Scientist: The site on this FecR domain-containing protein from Alphaproteobacteria poses a mixed chemical problem: its strands expose greasy side chains beside charged and polar ones. How should a 71-residue minibinder meet such a surface?

The target is: MMPSRATLPPALLPALLAAASTLFGPSAAGAAGVVGRVDKVERQAVAVVEGQSRDMTPTGPVYFSDMIRTGGSSRLEAKLSDGTVLTLGEHAKLTVDEFVYKPERQGGKLGITVARGAFLFVGGKIEGPTGGNVAIRTAVGTLGVRGTTVWGGPIDGGFGVLVLDGLVTVNTPRGRVTLRKGEGTMVYSGRAPQKAAPWPEDRTKRAVATISFTPGR

The starting binder is: NSKGKTQEELVDEFKKKIEAQDFSGLSDDEKDDTFENVALDFMIEYGLVSGGDYKKYTKLFTEYWEEYKKR

Folding the sequences together gives this model.
């Protein structure tokens, strides 16, 4: 958050007239901060703010609280200001709803809600070894991550989580599991996450395909 | 761009898309998710994702969906 912008020196500016409403108006506050940039789009992705949509195109901004949606057969890759890389598969719905990052410090806060679809998360500087916190909220529960490359999404009639690097905790109302590099779990409706285990090669390949871009594109 | 179709024609085309969709075996939440995906794909296809069109057609399609679910 940047409260210093809302508290401009009163002696030099008419900030008293507009400090809160200009800087923190409901729509402006929701879309004011750039948290990242789009690297790649395959087919179509949009950002929705207050019912208005914006095409997401390479080099374009990602704003705090953008509701990002991808269409059928679509892909989006975005890089956040801390170096985090998010990749979305088709029919995904994602919001960055917490983002506190100061480059001179390790850590910060990163909250992502993935309401729908498959994703790949590659952690950046906010994850850090200490102080920083990343939470990925999904339809089945919350992923806590450290030093992570993690895939999550619908697969095989449930919700899968596969850790390609680092450590992930999967926290659901029905139970918790810790996954390490090379391990995955499945979460089926009404059940605790399955015990951590390596995934079959076929499942891993299908998971990766959900967030892969078409070659030569 | 609406491909030259009126609002009424677009809504009628959308209804056909929903009627062709298989909702069997889906939970209430999964049905709503499917609706939202079909609606976004439709709006992309007809160029309705920019400006006030997204908001207008999201509203019209949602109104239809709420009635459809009662059937």
């Amino acid at each position: 958050m940047m409260p210093s912008r809302a508290t401009l020196p009163p002696a030099l500016l008419p900030a008293l007239l507009a400090a809160a409403s200009t800087l923190f108006g409901p729509s402006a506050a929701g879309a004011a901060g750039v948290v990242g940039r789009v690297d790649k789009v395959e087919r179509q992705a949009v950002a929705v703010v207050e019912g208005q949509s914006r095409d997401m195109t390479p080099t374009g901004p990602v704003y705090f609280s953008d509701m990002i949606r991808t269409g059928g057969s679509s892909r989006l890759e975005a890089k956040l200001s801390d170096g985090t890389v998010l990749t979305l598969g088709e029919h995904a719905k994602l919001t960055v709803d917490e983002f506190v990052y100061k480059p001179e410090r390790q850590g910060g806060k990163l909250g992502i809600t993935v309401a729908r679809g498959a994703f790949l998360f590659v952690g950046g500087k906010i994850e850090g070894p200490t102080g920083g916190n990343v939470a990925i909220r999904t339809a089945v529960g919350t992923l806590g991550v450290r030093g992570t490359t993690v895939w999550g999404g619908p697969i095989d009639g449930g919700f899968g989580v596969l850790v390609l690097d680092g450590l992930v905790t999967v926290n659901t109302p029905r139970g918790r599991v810790t996954l390490r590099k090379g391990e995955g779990t499945m979460v089926y409706s009404g059940r605790a996450p399955q015990k951590a285990a390596p995934w079959p090669e076929d499942r891993t390949k299908r998971a990766v395909a959900t967030i892969s871009f078409t070659p030569g594109r | 761009n609406s491909k030259g179709k009126t609002q009424e024609e677009l809504v009628d085309e959308f209804k056909k898309k929903i009627e062709a969709q298989d909702f069997s075996g889906l939970s209430d939440d999964e049905k709503d998710d499917t609706f939202e995906n079909v609606a976004l794909d439709f709006m992309i296809e007809y160029g309705l994702v920019s400006g006030g069109d997204y908001k207008k057609y999201t509203k019209l399609f949602t109104e239809y969906w709420e009635e459809y679910k009662k059937r």

Colleague: All the structures and shifts in binding here are computed, with no measurement to confirm them.

Scientist: We begin with Val49Ala, in a binder loop whose backbone hydrogen-bonds to target Ser53. What happens?

Colleague: Predicted affinity increases, making this the current lead. The bond persists, and binder Gly51 adds backbone hydrogen bonds to the same serine. A smaller side chain may let the loop settle closer.

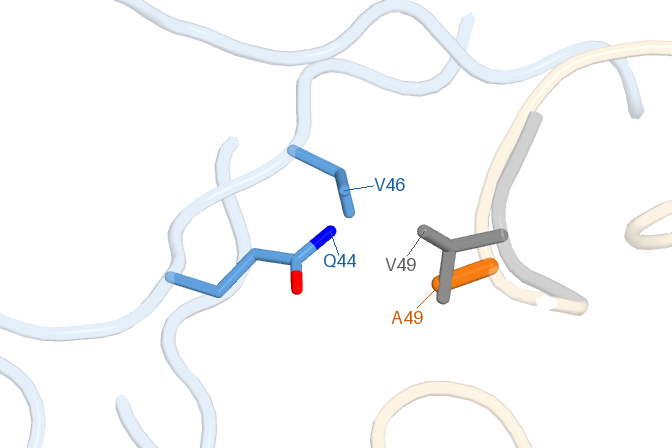
Val49Ala is overlaid near target Gln44 and Val46, with the old side chain gray, the new one orange and target residues blue. Here and below, any dashes link polar atoms that lie close in one sampled model; only those that persist from model to model count as bonds in the text.

Scientist: In the binder's second helix, Asp33 rests against target Arg116 in a salt bridge. What about Asp33Gln?

Colleague: That is expected to hurt, so aspartate stays. Glutamine still touches the arginine but cannot pair with its charge, which probably explains the loss.

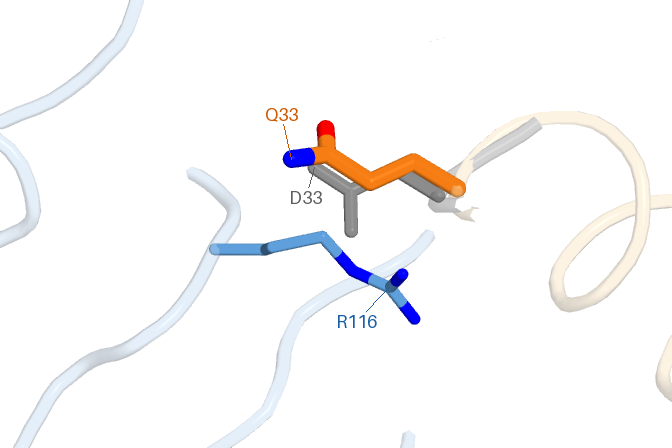
Asp33Gln is shown with target Arg116.

Scientist: And Lys55Arg, in the third helix, where lysine only grazes target Gly51 and Gln52?

Colleague: It is predicted to bind worse and is dropped. Arginine hydrogen-bonds to the backbone of target Glu50 and leans on Gln52, gains that leave the result unexplained.

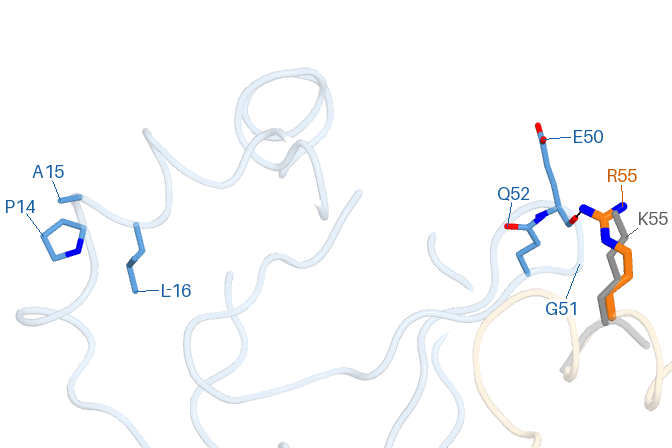
Lys55Arg appears with target Glu50, Gly51 and Gln52.

Scientist: Back at the salt bridge to target Arg116, how does Asp33Trp fare?

Colleague: The design is far less likely to bind, by the model, and has no reliable placement on the target. Added bulk may compound the lost charge. Asp33 remains.

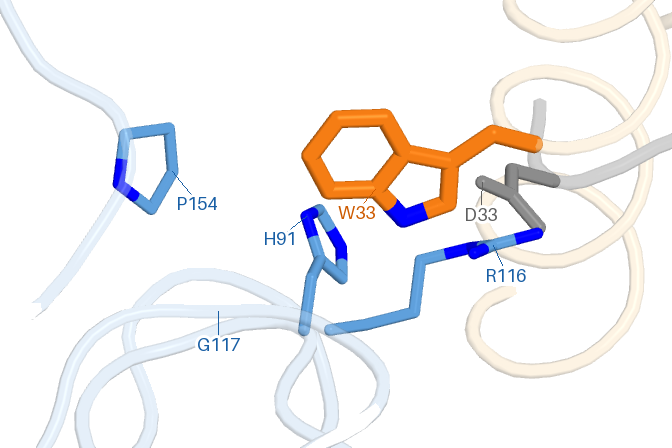
Asp33Trp is drawn with target His91 and Arg116.

Scientist: Binder Leu40, in the second helix, lies against target Arg69. What does Leu40Ser do?

Colleague: Predicted affinity decreases sharply, so the swap is discarded. No trustworthy bound arrangement emerges. Serine is probably too small and polar to cover the arginine's hydrocarbon stem.

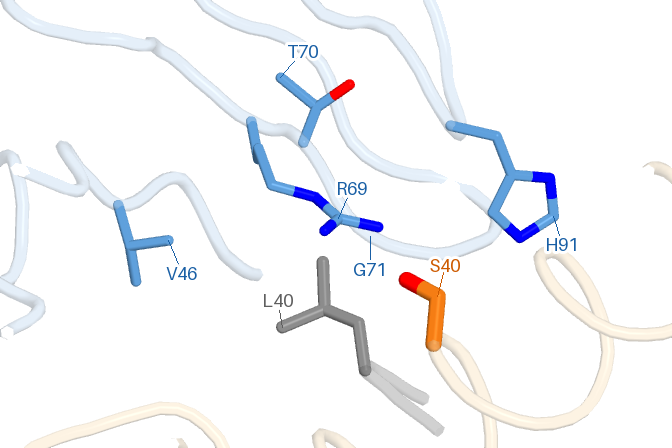
Leu40Ser is shown with target Val46 and Arg69.

Scientist: One helical turn along, Ile44 touches target Gln44. What about Ile44Phe?

Colleague: It is predicted to stabilize the complex and joins Val49Ala in the current lead. The ring reaches target Ala45, Val46 and Gly71 as well as Gln44, apparently covering surface that isoleucine leaves open.

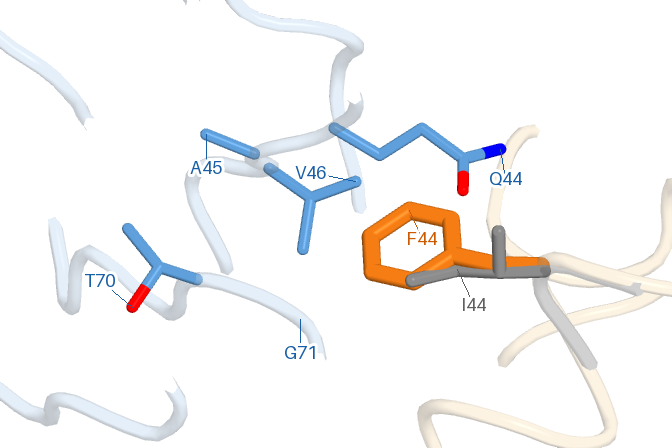
Ile44Phe appears with target Gln44, Ala45, Val46 and Gly71.

Scientist: Gly52, in the binder's third helix, has no lasting target contact. Does Gly52Ser matter?

Colleague: Predicted binding is about the same, and glycine stays. Binder Ser50 gains a backbone hydrogen bond to target Ser53, but the new serine finds no steady partner, which may be why so little changes.

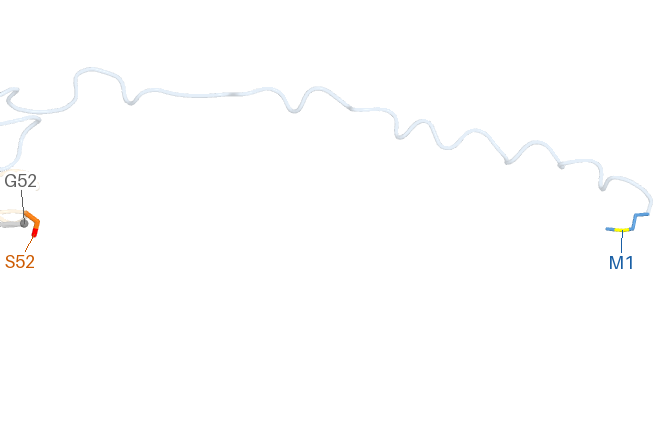
Gly52Ser is drawn with target Met1.

Scientist: This round is Asn37Gln, in the second helix, where asparagine sits against target His91. How does it go?

Colleague: It is predicted to destabilize the complex and is set aside. Glutamine touches target His91 and Arg116, but binder Glu36 loses its packing with that arginine, and binder Asp41 with that histidine. The extra length seems to displace neighbours.

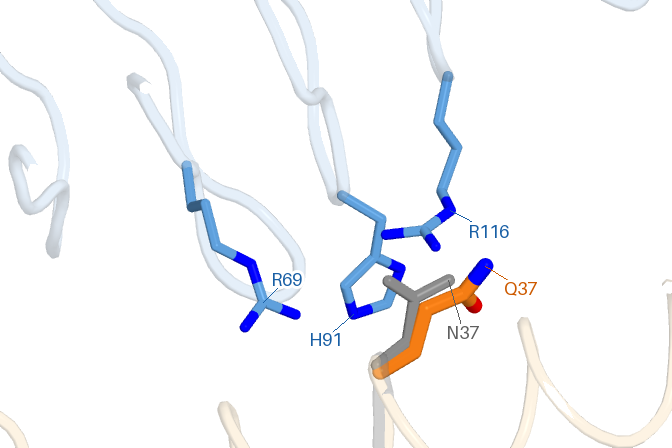
Asn37Gln is shown with target Arg69, His91 and Arg116.

Scientist: What about Phe44His, replacing the ring that covers target Gln44, Ala45, Val46 and Gly71?

Colleague: That is expected to hurt badly, so phenylalanine stays. Histidine touches and hydrogen-bonds to target Gln44 but gives up the other three. A smaller, polar ring apparently suits this patch poorly.

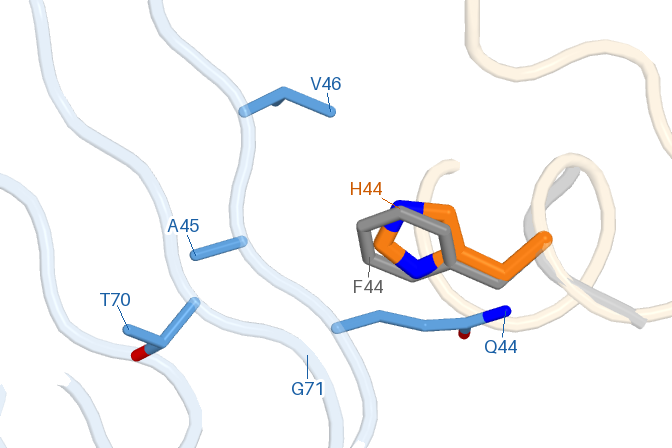
Phe44His appears with target Gln44, Ala45, Val46 and Gly71.

Scientist: Tyr54, in the binder's third helix, contacts target Val48, Gly51 and Ser53 and hydrogen-bonds to Arg69. What follows from Tyr54Glu?

Colleague: Predicted affinity decreases, and the current lead stands. Glutamate retains only target Ser53. New contacts elsewhere, with target Gln44 and Arg54, presumably cannot replace the ring's broad coverage.

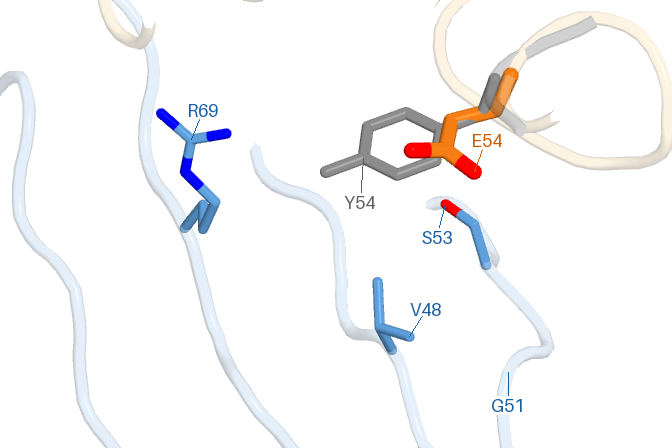
Tyr54Glu is drawn with target Val48, Gly51, Ser53 and Arg69.

Scientist: Returning to the leucine against target Arg69, what does Leu40Phe do?

Colleague: It is predicted to bind better and enters the current lead. Phenylalanine spans target Val48, Met67 and Arg69, probably burying more nonpolar surface. The binder also shifts. Its Glu36 trades a backbone hydrogen bond to target Arg69 for a salt bridge, while its Asn37 hydrogen-bonds to that arginine and touches target Arg116. Binder Asp33 lets go of Arg116.

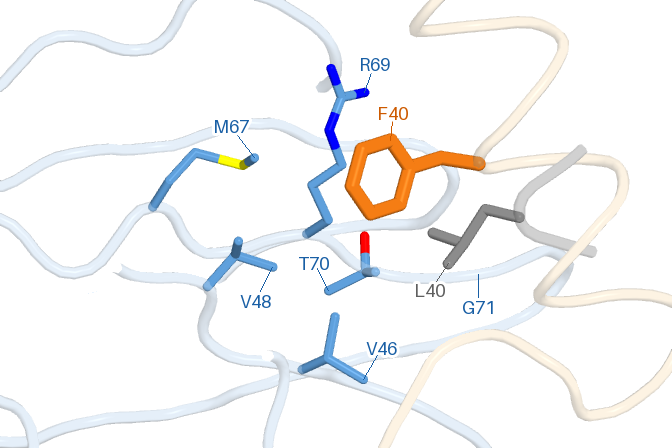
Leu40Phe is shown with target Val48, Met67 and Arg69.

Scientist: Binder Phe44 now contacts target Gln44, Val46, Arg69, Thr70 and Gly71, with a backbone hydrogen bond to Gln44. What about Phe44Ser?

Colleague: Binding is far less likely, by the model, so the swap is rejected. Serine touches and hydrogen-bonds only to target Gln44. The binder moves, restoring its Asp33 salt bridge but pulling its Phe40 off target Val48. The ring at 44 may help position the helix.

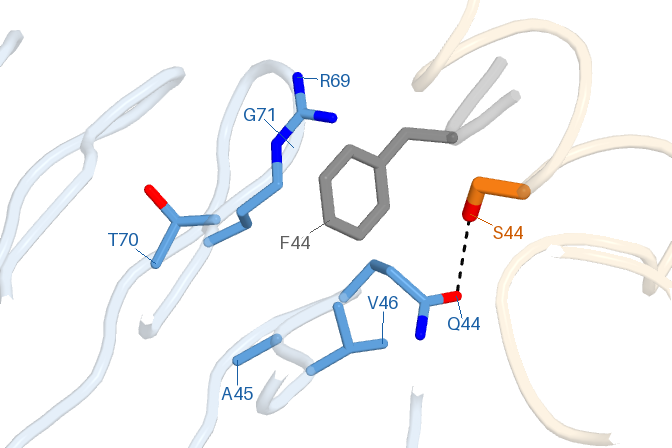
Phe44Ser appears with target Gln44, Val46, Arg69 and Gly71.

Scientist: Binder Glu36 forms salt bridges with target Arg69 and Lys93. How does Glu36Trp fare?

Colleague: It is predicted to destabilize the complex, so glutamate remains. The binder shifts and tryptophan merely brushes target Arg69. Losing both charge pairs is the likely cost.

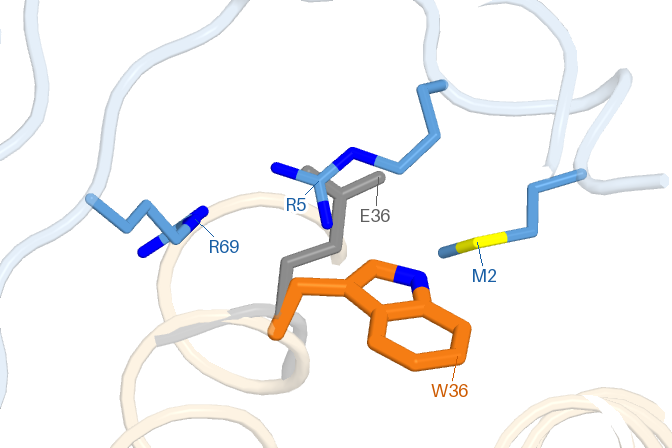
Glu36Trp is overlaid near target Met2, Arg5 and Arg69.

Scientist: And Phe44Ala, at the ring lying between target Gln44, Val46 and Gly71?

Colleague: Predicted affinity decreases steeply, and Phe44 is retained. Alanine reaches only target Gln44, and the binder moves, breaking the bonds from its Glu36 and Asn37 to target Arg69. Being nonpolar seems insufficient without size.

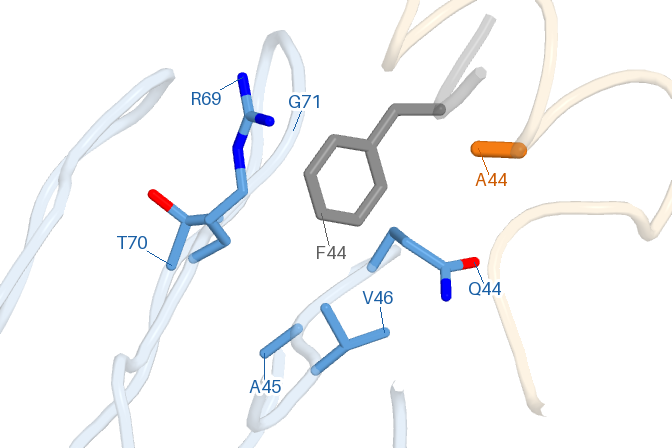
Phe44Ala is drawn with target Gln44, Val46, Arg69 and Gly71.

Scientist: Binder Asn37 hydrogen-bonds to target Arg69 and rests on Arg116. What does Asn37Glu bring?

Colleague: It is expected to hurt and is not kept. Glutamate forms salt bridges with both arginines, yet binder Asp41 loses its packing against target His91. As with glutamine, length may be the trouble, though the contacts do not settle it.

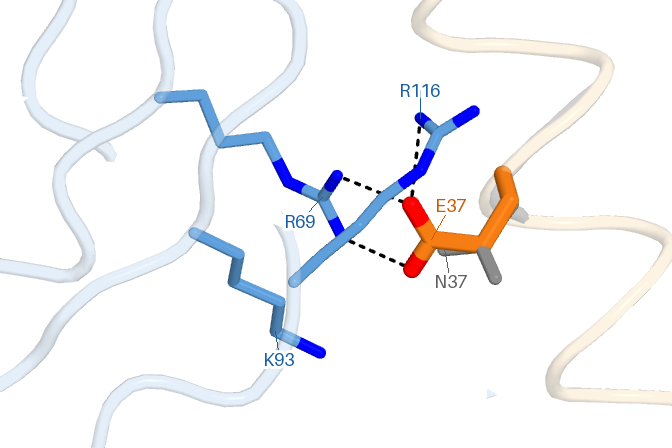
Asn37Glu is overlaid near target Arg69, Lys93 and Arg116.

Scientist: What about Asn37Trp, beside those same two arginines?

Colleague: It is predicted to bind much worse, so asparagine stays. Tryptophan touches target Met2 and Arg116 without bonding to Arg69. The binder shifts, losing Asp41's packing and Phe44's backbone hydrogen bond, which suggests crowding.

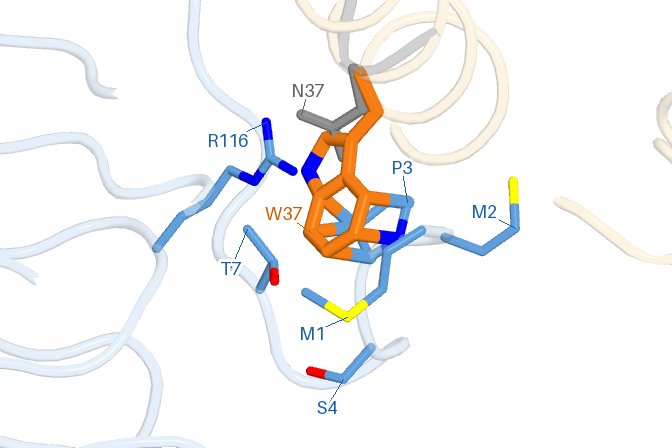
Asn37Trp is shown with target Met2 and Arg116.

Scientist: Asp41, in the binder's second helix, touches and hydrogen-bonds to target His91 and pairs with the charge of Arg116. What happens with Asp41Thr?

Colleague: That is predicted to destabilize the complex greatly and is dropped. No dependable bound structure appears. Neutral, branched threonine probably cannot serve both partners.

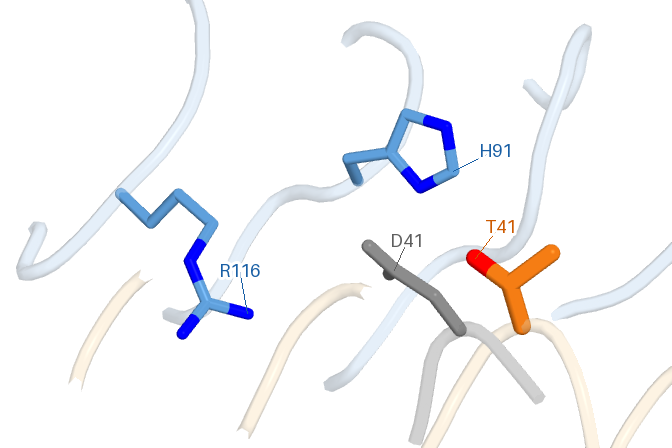
Asp41Thr appears with target His91 and Arg116.

Scientist: Binder Tyr54 now lies against target Val48 and Ser53. How about Tyr54Asn?

Colleague: Predicted affinity decreases, leaving the current lead in place. The binder sits differently, and asparagine only skims target Ser53. Like glutamate, it probably lacks the broad face needed to cover target Val48.

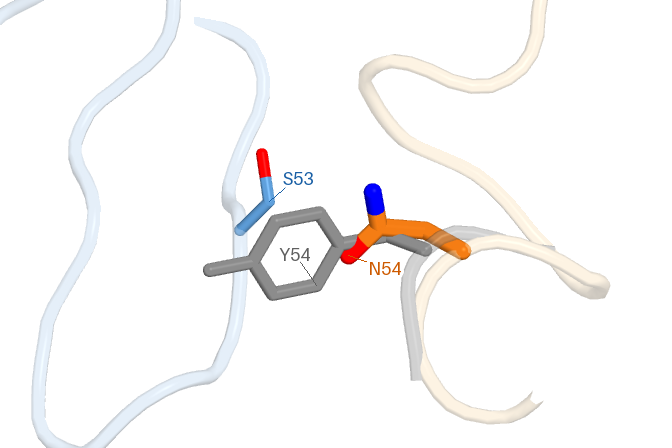
Tyr54Asn is overlaid near target Ser53.

Scientist: Which design comes out best overall?

Colleague: Val49Ala+Ile44Phe+Leu40Phe, which is predicted to bind far better than the start and has a confidently modelled interface.

Its sequence is: NSKGKTQEELVDEFKKKIEAQDFSGLSDDEKDDTFENVAFDFMFEYGLASGGDYKKYTKLFTEYWEEYKKR

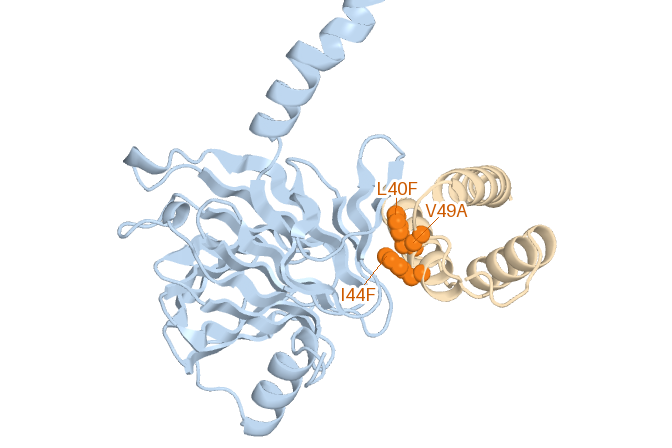
The final complex shows the target in pale blue and the binder in pale orange, with side chains changed by Val49Ala+Ile44Phe+Leu40Phe as orange spheres.

Scientist: So what does this target want from a binder?

Colleague: The predictions favor large nonpolar side chains at binder positions 40 and 44, with phenylalanine the best tried at each, covering target Val46, Val48, Met67 and Arg69. Around them, they favor acids at binder 36 and 41, facing target Arg69, Lys93, His91 and Arg116, and a compact asparagine at 37. A small residue at binder 49 suits the loop's backbone bonding to target Ser53, while tyrosine at binder 54 adds packing nearby.

They argue against small or polar replacements for those three rings, removing either acid, lengthening residue 37, or placing arginine at 55. Binder Asp33 is preferred while it reaches target Arg116, though it loses that contact in the final design. An extra hydrogen bond or salt bridge is not expected to help here when it costs existing packing.